# Mutating a nanobody against an AMP-binding enzyme domain

The target is an AMP-binding enzyme C-terminal domain-containing protein from Acidobacteriota.

Target sequence: MATGDKFFCDSEGYYHYCGRADDMLKVAGMWVSPMEVENALLGHPYIAEAAVVGATDERGLSYSVAHVVLRGNAQGSEKLAAEICEHVKARLVSYKVPREVRFCAELPKTVTGKIQRFKLRGA

Starting nanobody (the binder), numbered sequentially along its chain: QVQLVESGGGLVQPGGSLRLSCAASGSISRIDQMGWYRQAPGEQRESVASMNSDGDTGYADSVKGRFTISRDNAKNTVALQMNSLKPEDTAVYYCHAFAVVGDTLSEYWGQGTQVTVSS

Predicted structure:
Amino acid sequence: MATGDKFFCDSEGYYHYCGRADDMLKVAGMWVSPMEVENALLGHPYIAEAAVVGATDERGLSYSVAHVVLRGNAQGSEKLAAEICEHVKARLVSYKVPREVRFCAELPKTVTGKIQRFKLRGA
Amino acid sequence: QVQLVESGGGLVQPGGSLRLSCAASGSISRIDQMGWYRQAPGEQRESVASMNSDGDTGYADSVKGRFTISRDNAKNTVALQMNSLKPEDTAVYYCHAFAVVGDTLSEYWGQGTQVTVSS
Repeated sequence: MATGDKFFCDSEGYYHYCGRADDMLKVAGMWVSPMEVENALLGHPYIAEAAVVGATDERGLSYSVAHVVLRGNAQGSEKLAAEICEHVKARLVSYKVPREVRFCAELPKTVTGKIQRFKLRGA
Repeated sequence: QVQLVESGGGLVQPGGSLRLSCAASGSISRIDQMGWYRQAPGEQRESVASMNSDGDTGYADSVKGRFTISRDNAKNTVALQMNSLKPEDTAVYYCHAFAVVGDTLSEYWGQGTQVTVSS
């Protein structure tokens, strides 16, 4: 499992994550780690890749969108999207459940294979 | 910089109660959110409960109605009242915070406290 976060161990032996504000989402006043949600999504047997980004509705309120790539020949559907959300709801607190699931053929990546989440924002 | 220290774990029989507490210390400008995660052996760490500085809360479905999160903002503490405990609640419980040090928002984790629910 890859967390993507950097760890720092202080002189007293405590471990710290180093996250930037621009990597975090705020949904209904609560902070959401995109990686935490992505890790839960990747536990679903049909999901090969996942990226979670923030979006803003017409009123300026933030919500989260999961962009997923399915394994093999699985096809996206509203039913599968609902199943995916229930999968996340069973594992995370409710406000962390994506409001929307979008099925993609592929996710944008750097040459080293790191997902470029900024290309998904505003979509 | 920021230390989160948990207390209150232990061994309890099914149906029993425990109260976990976590204190945050260090050079903290503010704490935006505190909460609890848990991890059983061989399982992924899962979120249990969170509370922001305005008092908004979120709970995992598996603990709703049995667990209550609370904060004391003046003392930078968060607590988890755990009632009607089940063997499935057995795990290491970790305190978690989103806190600002200087101008930087970061996540912080405690070392964990063991909760064991067993006959």

Every structure and binding effect described here is computed, and none is measured.

## 1. Gln33 to Asp, Ser106 to Leu

In the binder's CDR1, Gln33 lies against target Met30 and Trp31 and hydrogen-bonds to Tyr95 and the Trp31 backbone. Ser106, in CDR3, grazes target Tyr17 and Gly19. Do these mutations favour binding or disfavour it?

They are predicted to favour it, and both are kept. Asp33 loses only the Tyr95 bond, while Leu106 makes no lasting contact. The gain may arise elsewhere: binder Asp32 forms a salt bridge with target Lys26, and binder Tyr59 a backbone hydrogen bond with target Ser94.

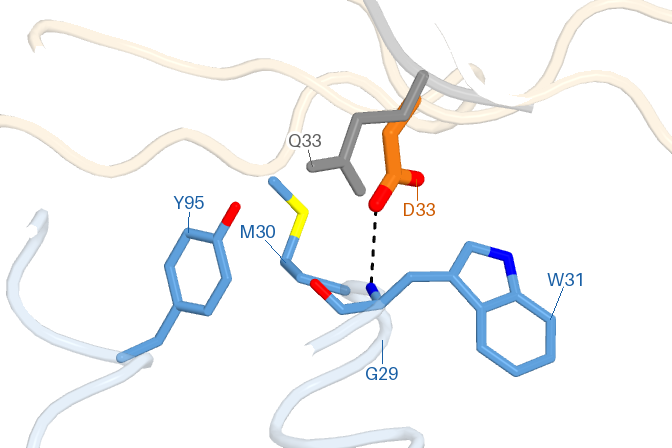
Gln33 to Asp, with the old side chain gray, the new one orange, and target Met30, Trp31 and Tyr95 blue. Dashes in these pictures mark polar contacts in a single prediction; some don't hold up in repeat predictions, and the text doesn't count them.

## 2. Gly58 to Glu, Tyr59 to Trp, Tyr108 to Phe

In CDR2, Gly58 skims target residues 93 to 95, and Tyr59 bonds to the target's Ser94 backbone. Binder Tyr108 has no steady partner. After these mutations, does the nanobody bind more or less avidly?

Far less avidly, by prediction, and no reliable complex emerges. Perhaps glutamate cannot fit where glycine does, though any of the three could be responsible.

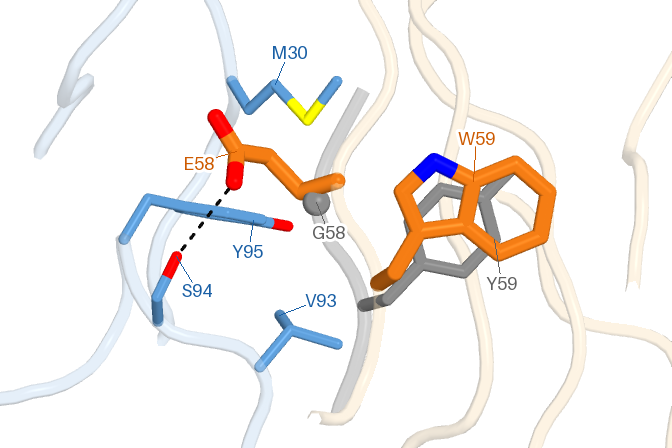
Gly58 to Glu and Tyr59 to Trp, with target Val93, Ser94 and Tyr95.

## 3. Asp33 to Trp, Ser50 to Leu, Asp56 to Ser

Binder Asp33 touches target Met30 and Trp31. In CDR2, Ser50 hydrogen-bonds to target Tyr95, and Asp56 brushes target Ala28 and Met30. Would you say this set raises binding?

It doesn't; predicted binding falls steeply, and the binder cannot be placed with confidence. Replacing two small hydrogen-bonding residues with larger hydrophobic ones may spoil the fit.

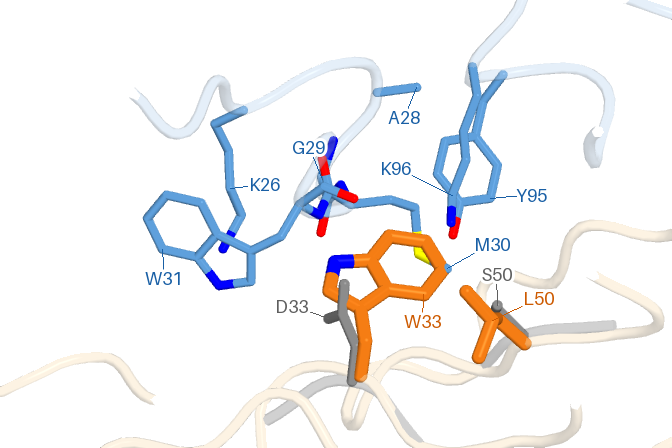
Asp33 to Trp and Ser50 to Leu, overlaid on the earlier pose, with target Met30, Trp31 and Tyr95.

## 4. Asp33 to Glu, Leu105 to Glu

Binder Asp33 bonds to the target's Trp31 backbone, while Leu105 in CDR3 rests on target Met24 and Trp31. Do two glutamates favour binding or disfavour it?

They strongly disfavour it in the model, which finds no convincing pose. Putting a charge against the hydrophobic Met24 and Trp31 is a likely cost.

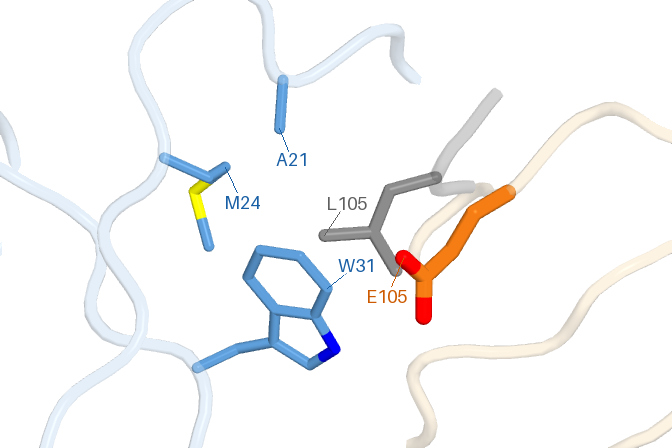
Leu105 to Glu, overlaid on the earlier pose, with target Ala21, Met24 and Trp31.

## 5. Asn52 to Thr, Glu107 to Met

Asn52 in CDR2 hydrogen-bonds to the target's Gly29 backbone and leans on its Met30. Binder Glu107 just reaches target Tyr17 and Cys18. Does the mutant bind more or less avidly?

Much less avidly, the prediction suggests, with its position left uncertain. Threonine may be too short to keep asparagine's hydrogen bond.

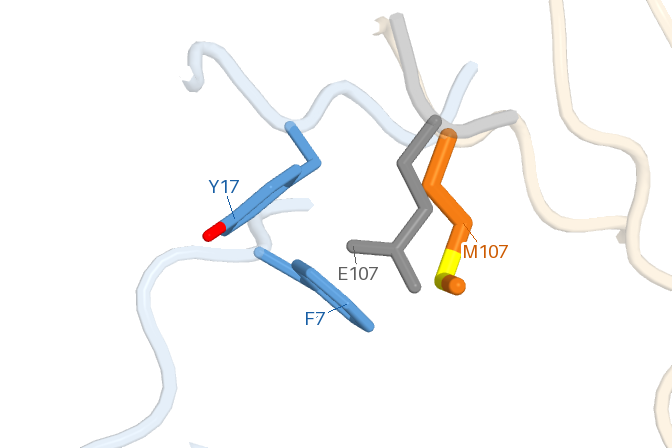
Glu107 to Met, with target Phe7 and Tyr17.

## 6. Phe98 to Arg, Leu105 to Met

Both of these CDR3 residues sit against target Met24 and Trp31. Does replacing them raise binding?

It doesn't; it lowers predicted binding. Both keep those partners, and Met105 adds target Gly19 and Ala21, but binder Asp32 loses its bonds to target Lys26 and Trp31. Charged arginine probably suits this nonpolar patch poorly.

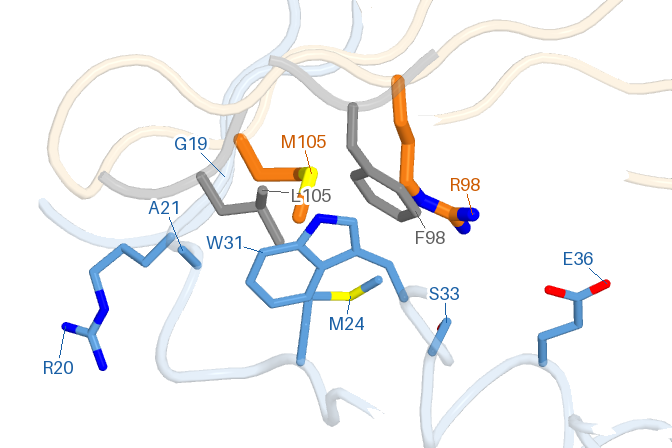
Phe98 to Arg and Leu105 to Met, with target Gly19, Met24 and Trp31.

## 7. Asp56 to Asn, Leu105 to Trp

In the best design so far, still that of step 1, Asp56 hardly meets target Ala28 and Met30, and Leu105 contacts target Met24 and Trp31. Does this pair favour binding or disfavour it?

It favours computed binding, and both mutations carry forward. Trp105 spreads over target Asp5, Met24 and residues 17 to 20, hydrogen-bonding to the Gly19 and Arg20 backbones. Asn56 stays peripheral, so the broad indole ring is the likelier cause, apparently outweighing the loss of binder Asp32's polar bonds.

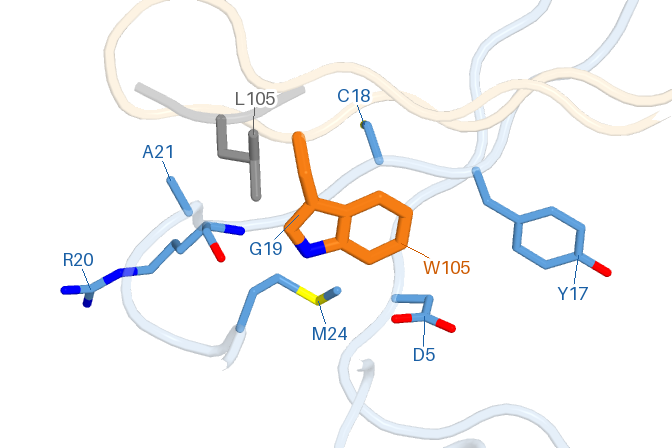
Leu105 to Trp, with target Tyr17, Gly19, Arg20 and Met24.

## 8. Trp105 to Leu, Leu106 to Met

Binder Trp105 covers the target from Tyr17 to Arg20, and neighbouring Leu106 now touches target Phe8. After these mutations, does the nanobody bind more or less avidly?

Less avidly, in the model. Leu105 keeps the backbone bond to target Gly19 but leaves Tyr17 and Arg20, and Met106 meets target Cys18. Binder Val100, Asp103 and Trp109 also lose contacts, suggesting that the large ring helps seat the loop.

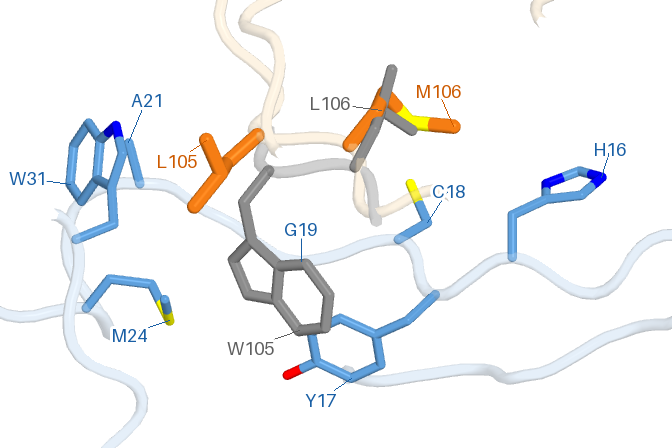
Trp105 to Leu and Leu106 to Met, with target Cys18, Gly19, Met24 and Trp31.

## 9. Trp105 to Phe, Tyr108 to Val

Binder Trp105 spans target Tyr17 to Arg20 and Met24, while binder Tyr108 lies on target His16. Would you say these smaller residues raise binding?

They don't; predicted binding is about flat, and neither is adopted. The binder shifts, with Phe105 touching target Ala2, Lys6, Ala21, Met24 and Trp31 and bonding to the Phe7 backbone. Val108 meets target Cys9. The new contacts may roughly repay those lost.

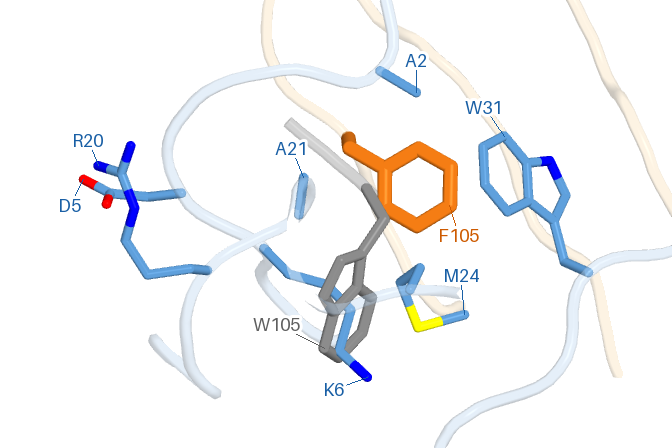
Trp105 to Phe, with target Ala2, Lys6, Met24 and Trp31.

## 10. Asp32 to Arg, Asp33 to Phe

These CDR1 aspartates both meet target Trp31, Asp32 by packing and Asp33 by a hydrogen bond to its backbone. Does replacing them favour binding or disfavour it?

It is predicted to disfavour binding heavily, leaving no trustworthy pose. Added bulk, reversed charge or a lost hydrogen bond could each contribute.

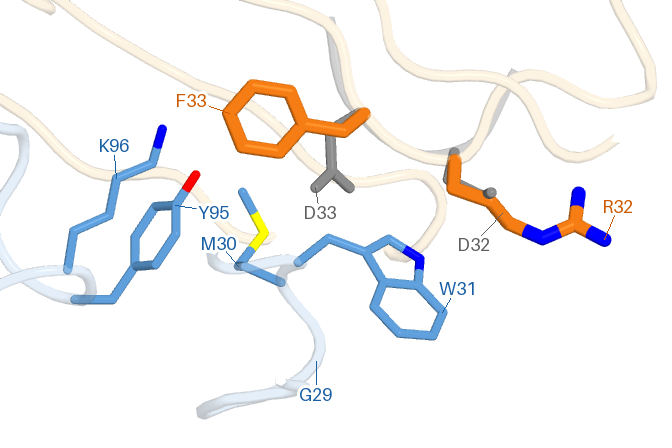
Asp32 to Arg and Asp33 to Phe, overlaid on the earlier pose, with target Met30, Trp31 and Tyr95.

## 11. Ser50 to Asp, Asn56 to Pro, Thr57 to Ile

Binder Ser50 bonds to target Tyr95, Asn56 skirts target residues 28 to 30, and binder Thr57 has no stable contact. With all three changed, does the nanobody bind more or less avidly?

Far less avidly, according to the prediction. Yet Asp50 keeps the Tyr95 bond and adds a salt bridge to target Lys96, and Pro56 packs against target Gly29 and Met30. Binder Trp109 leaves target Tyr17, but the contacts do not explain so large a drop.

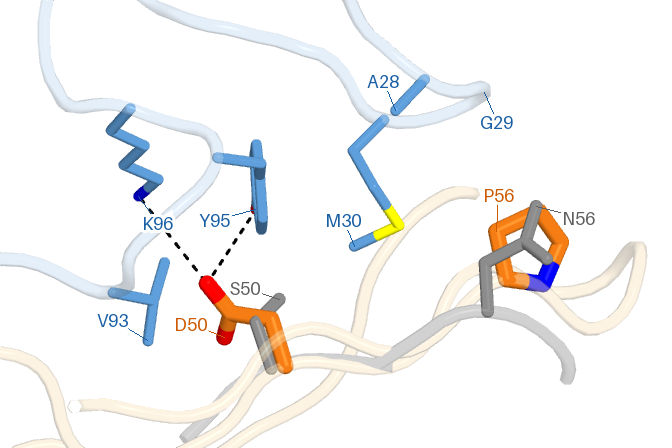
Ser50 to Asp and Asn56 to Pro, with target Gly29, Met30, Tyr95 and Lys96.

## 12. Ser50 to His, Ala99 to Thr, Tyr108 to Ser

Binder Ser50 and Tyr108 touch target Tyr95 and His16 respectively, while Ala99 in CDR3 has no regular partner. Does this set raise binding?

It does in the model, giving the best design so far. His50 rests on target Val93 and Tyr95, Ser108 hydrogen-bonds to target His16, and Thr99 makes no steady contact. Binder Asp61 also no longer sits near the like-charged target Glu86. Wider packing and the new bond may both help.

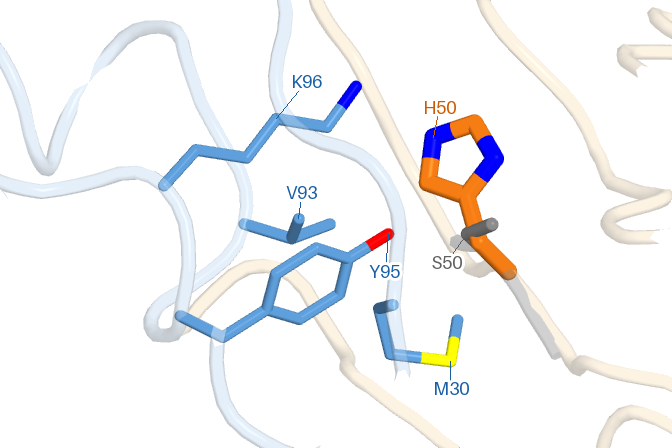
Ser50 to His, with target Val93 and Tyr95.

## 13. Asp33 to Met, Trp105 to Asn

Binder Asp33 bonds to the target backbone at Trp31, and binder Trp105 covers target Tyr17 to Arg20 and Met24. Do these mutations favour binding or disfavour it?

They sharply disfavour predicted binding. Met33 still packs but loses the hydrogen bond. Asn105 bonds extensively to the target backbone yet gives up target Tyr17 and Met24, so polar bonds may be a poor substitute for aromatic surface.

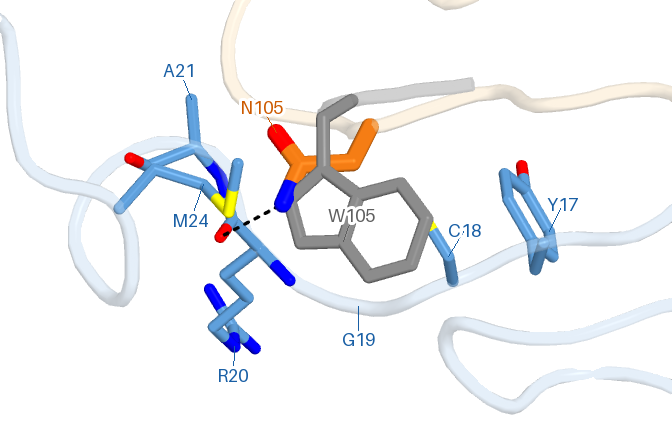
Trp105 to Asn, with target Tyr17 through Ala21 and Met24.

## 14. Thr57 to Ser, Phe98 to Ile

Binder Thr57 has no lasting contact, and binder Phe98 presses on target Met24 and Trp31. After trimming both, does the nanobody bind more or less avidly?

More avidly, by prediction, and both mutations stay. Ser57 grazes target Met30, and Ile98 keeps target Trp31, which binder Trp105 now reaches too. Framework Trp109 and Gln111 gain contacts with target Tyr15 and Tyr14. A smaller hydrophobic residue may let its neighbours settle closer.

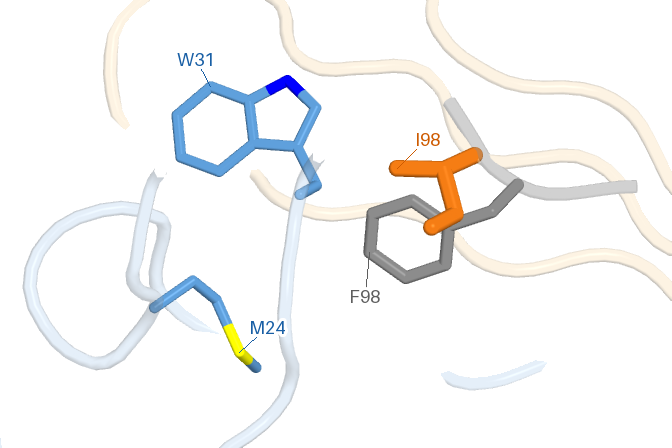
Phe98 to Ile, with target Met24 and Trp31.

## 15. Asn56 to Leu, Trp105 to Arg

Binder Asn56 lightly touches target Ala28 and Met30, while binder Trp105 links target Tyr17, Gly19, Arg20, Met24 and Trp31. Would you say this pair raises binding?

It doesn't; it greatly lowers computed binding. The pose moves, and although Leu56 packs against target Gly29 and Met30, Arg105 holds only target Ala21 and Trp31. Losing the ring's broad coverage is the probable cost.

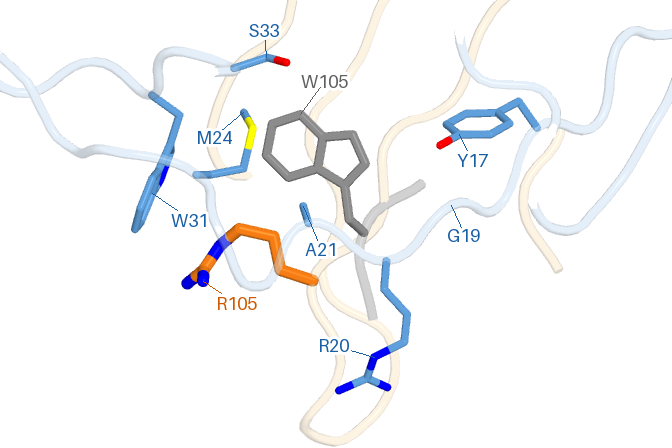
Trp105 to Arg, with target Tyr17, Ala21, Met24 and Trp31.

## What this target wants from a binder

The best design overall comes from step 14 and also carries the mutations of steps 1, 7 and 12. It is predicted to bind far better than the starting nanobody.

Final sequence: QVQLVESGGGLVQPGGSLRLSCAASGSISRIDDMGWYRQAPGEQRESVAHMNSDGNSGYADSVKGRFTISRDNAKNTVALQMNSLKPEDTAVYYCHAITVVGDTWLESWGQGTQVTVSS

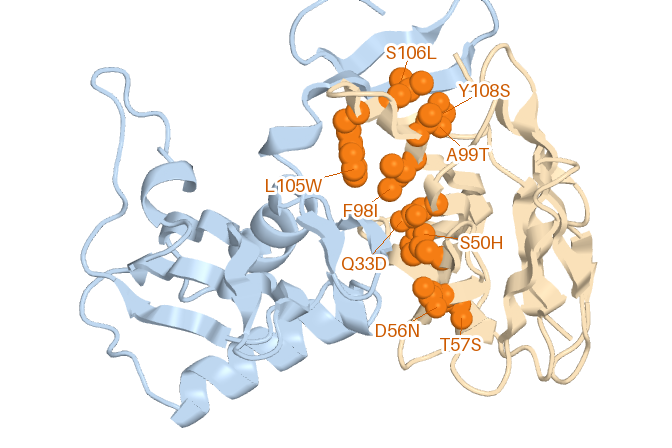
The final complex, with the target pale blue, the binder pale orange and the mutated side chains as orange spheres.

Every step combines mutations, so preferences at single positions are inferences. The predictions favour an aromatic residue at binder position 105, where tryptophan reaches from target Tyr17 to Met24 and Trp31, and phenylalanine seems tolerated in a shifted pose. They favour a compact hydrophobic residue at 98 against target Trp31, aspartate at 33 bonding to that residue's backbone, histidine at 50 beside target Val93, and serine at 108 bonding to target His16.

The favoured design also keeps binder Asn52 bonded to target Gly29, and framework Tyr37 to target Glu36 and Lys96. Binder residues 103, 105, 107 and 109 pair backbone to backbone with target Ala21, Gly19, Tyr17 and Tyr15.

The predictions argue against charged or small polar residues at 105, arginine at 98, anything larger than aspartate at 33, and leucine or aspartate at 50. Extra hydrogen bonds or salt bridges do not by themselves ensure better predicted binding, so preserve the hydrophobic cover over target Met24 and Trp31.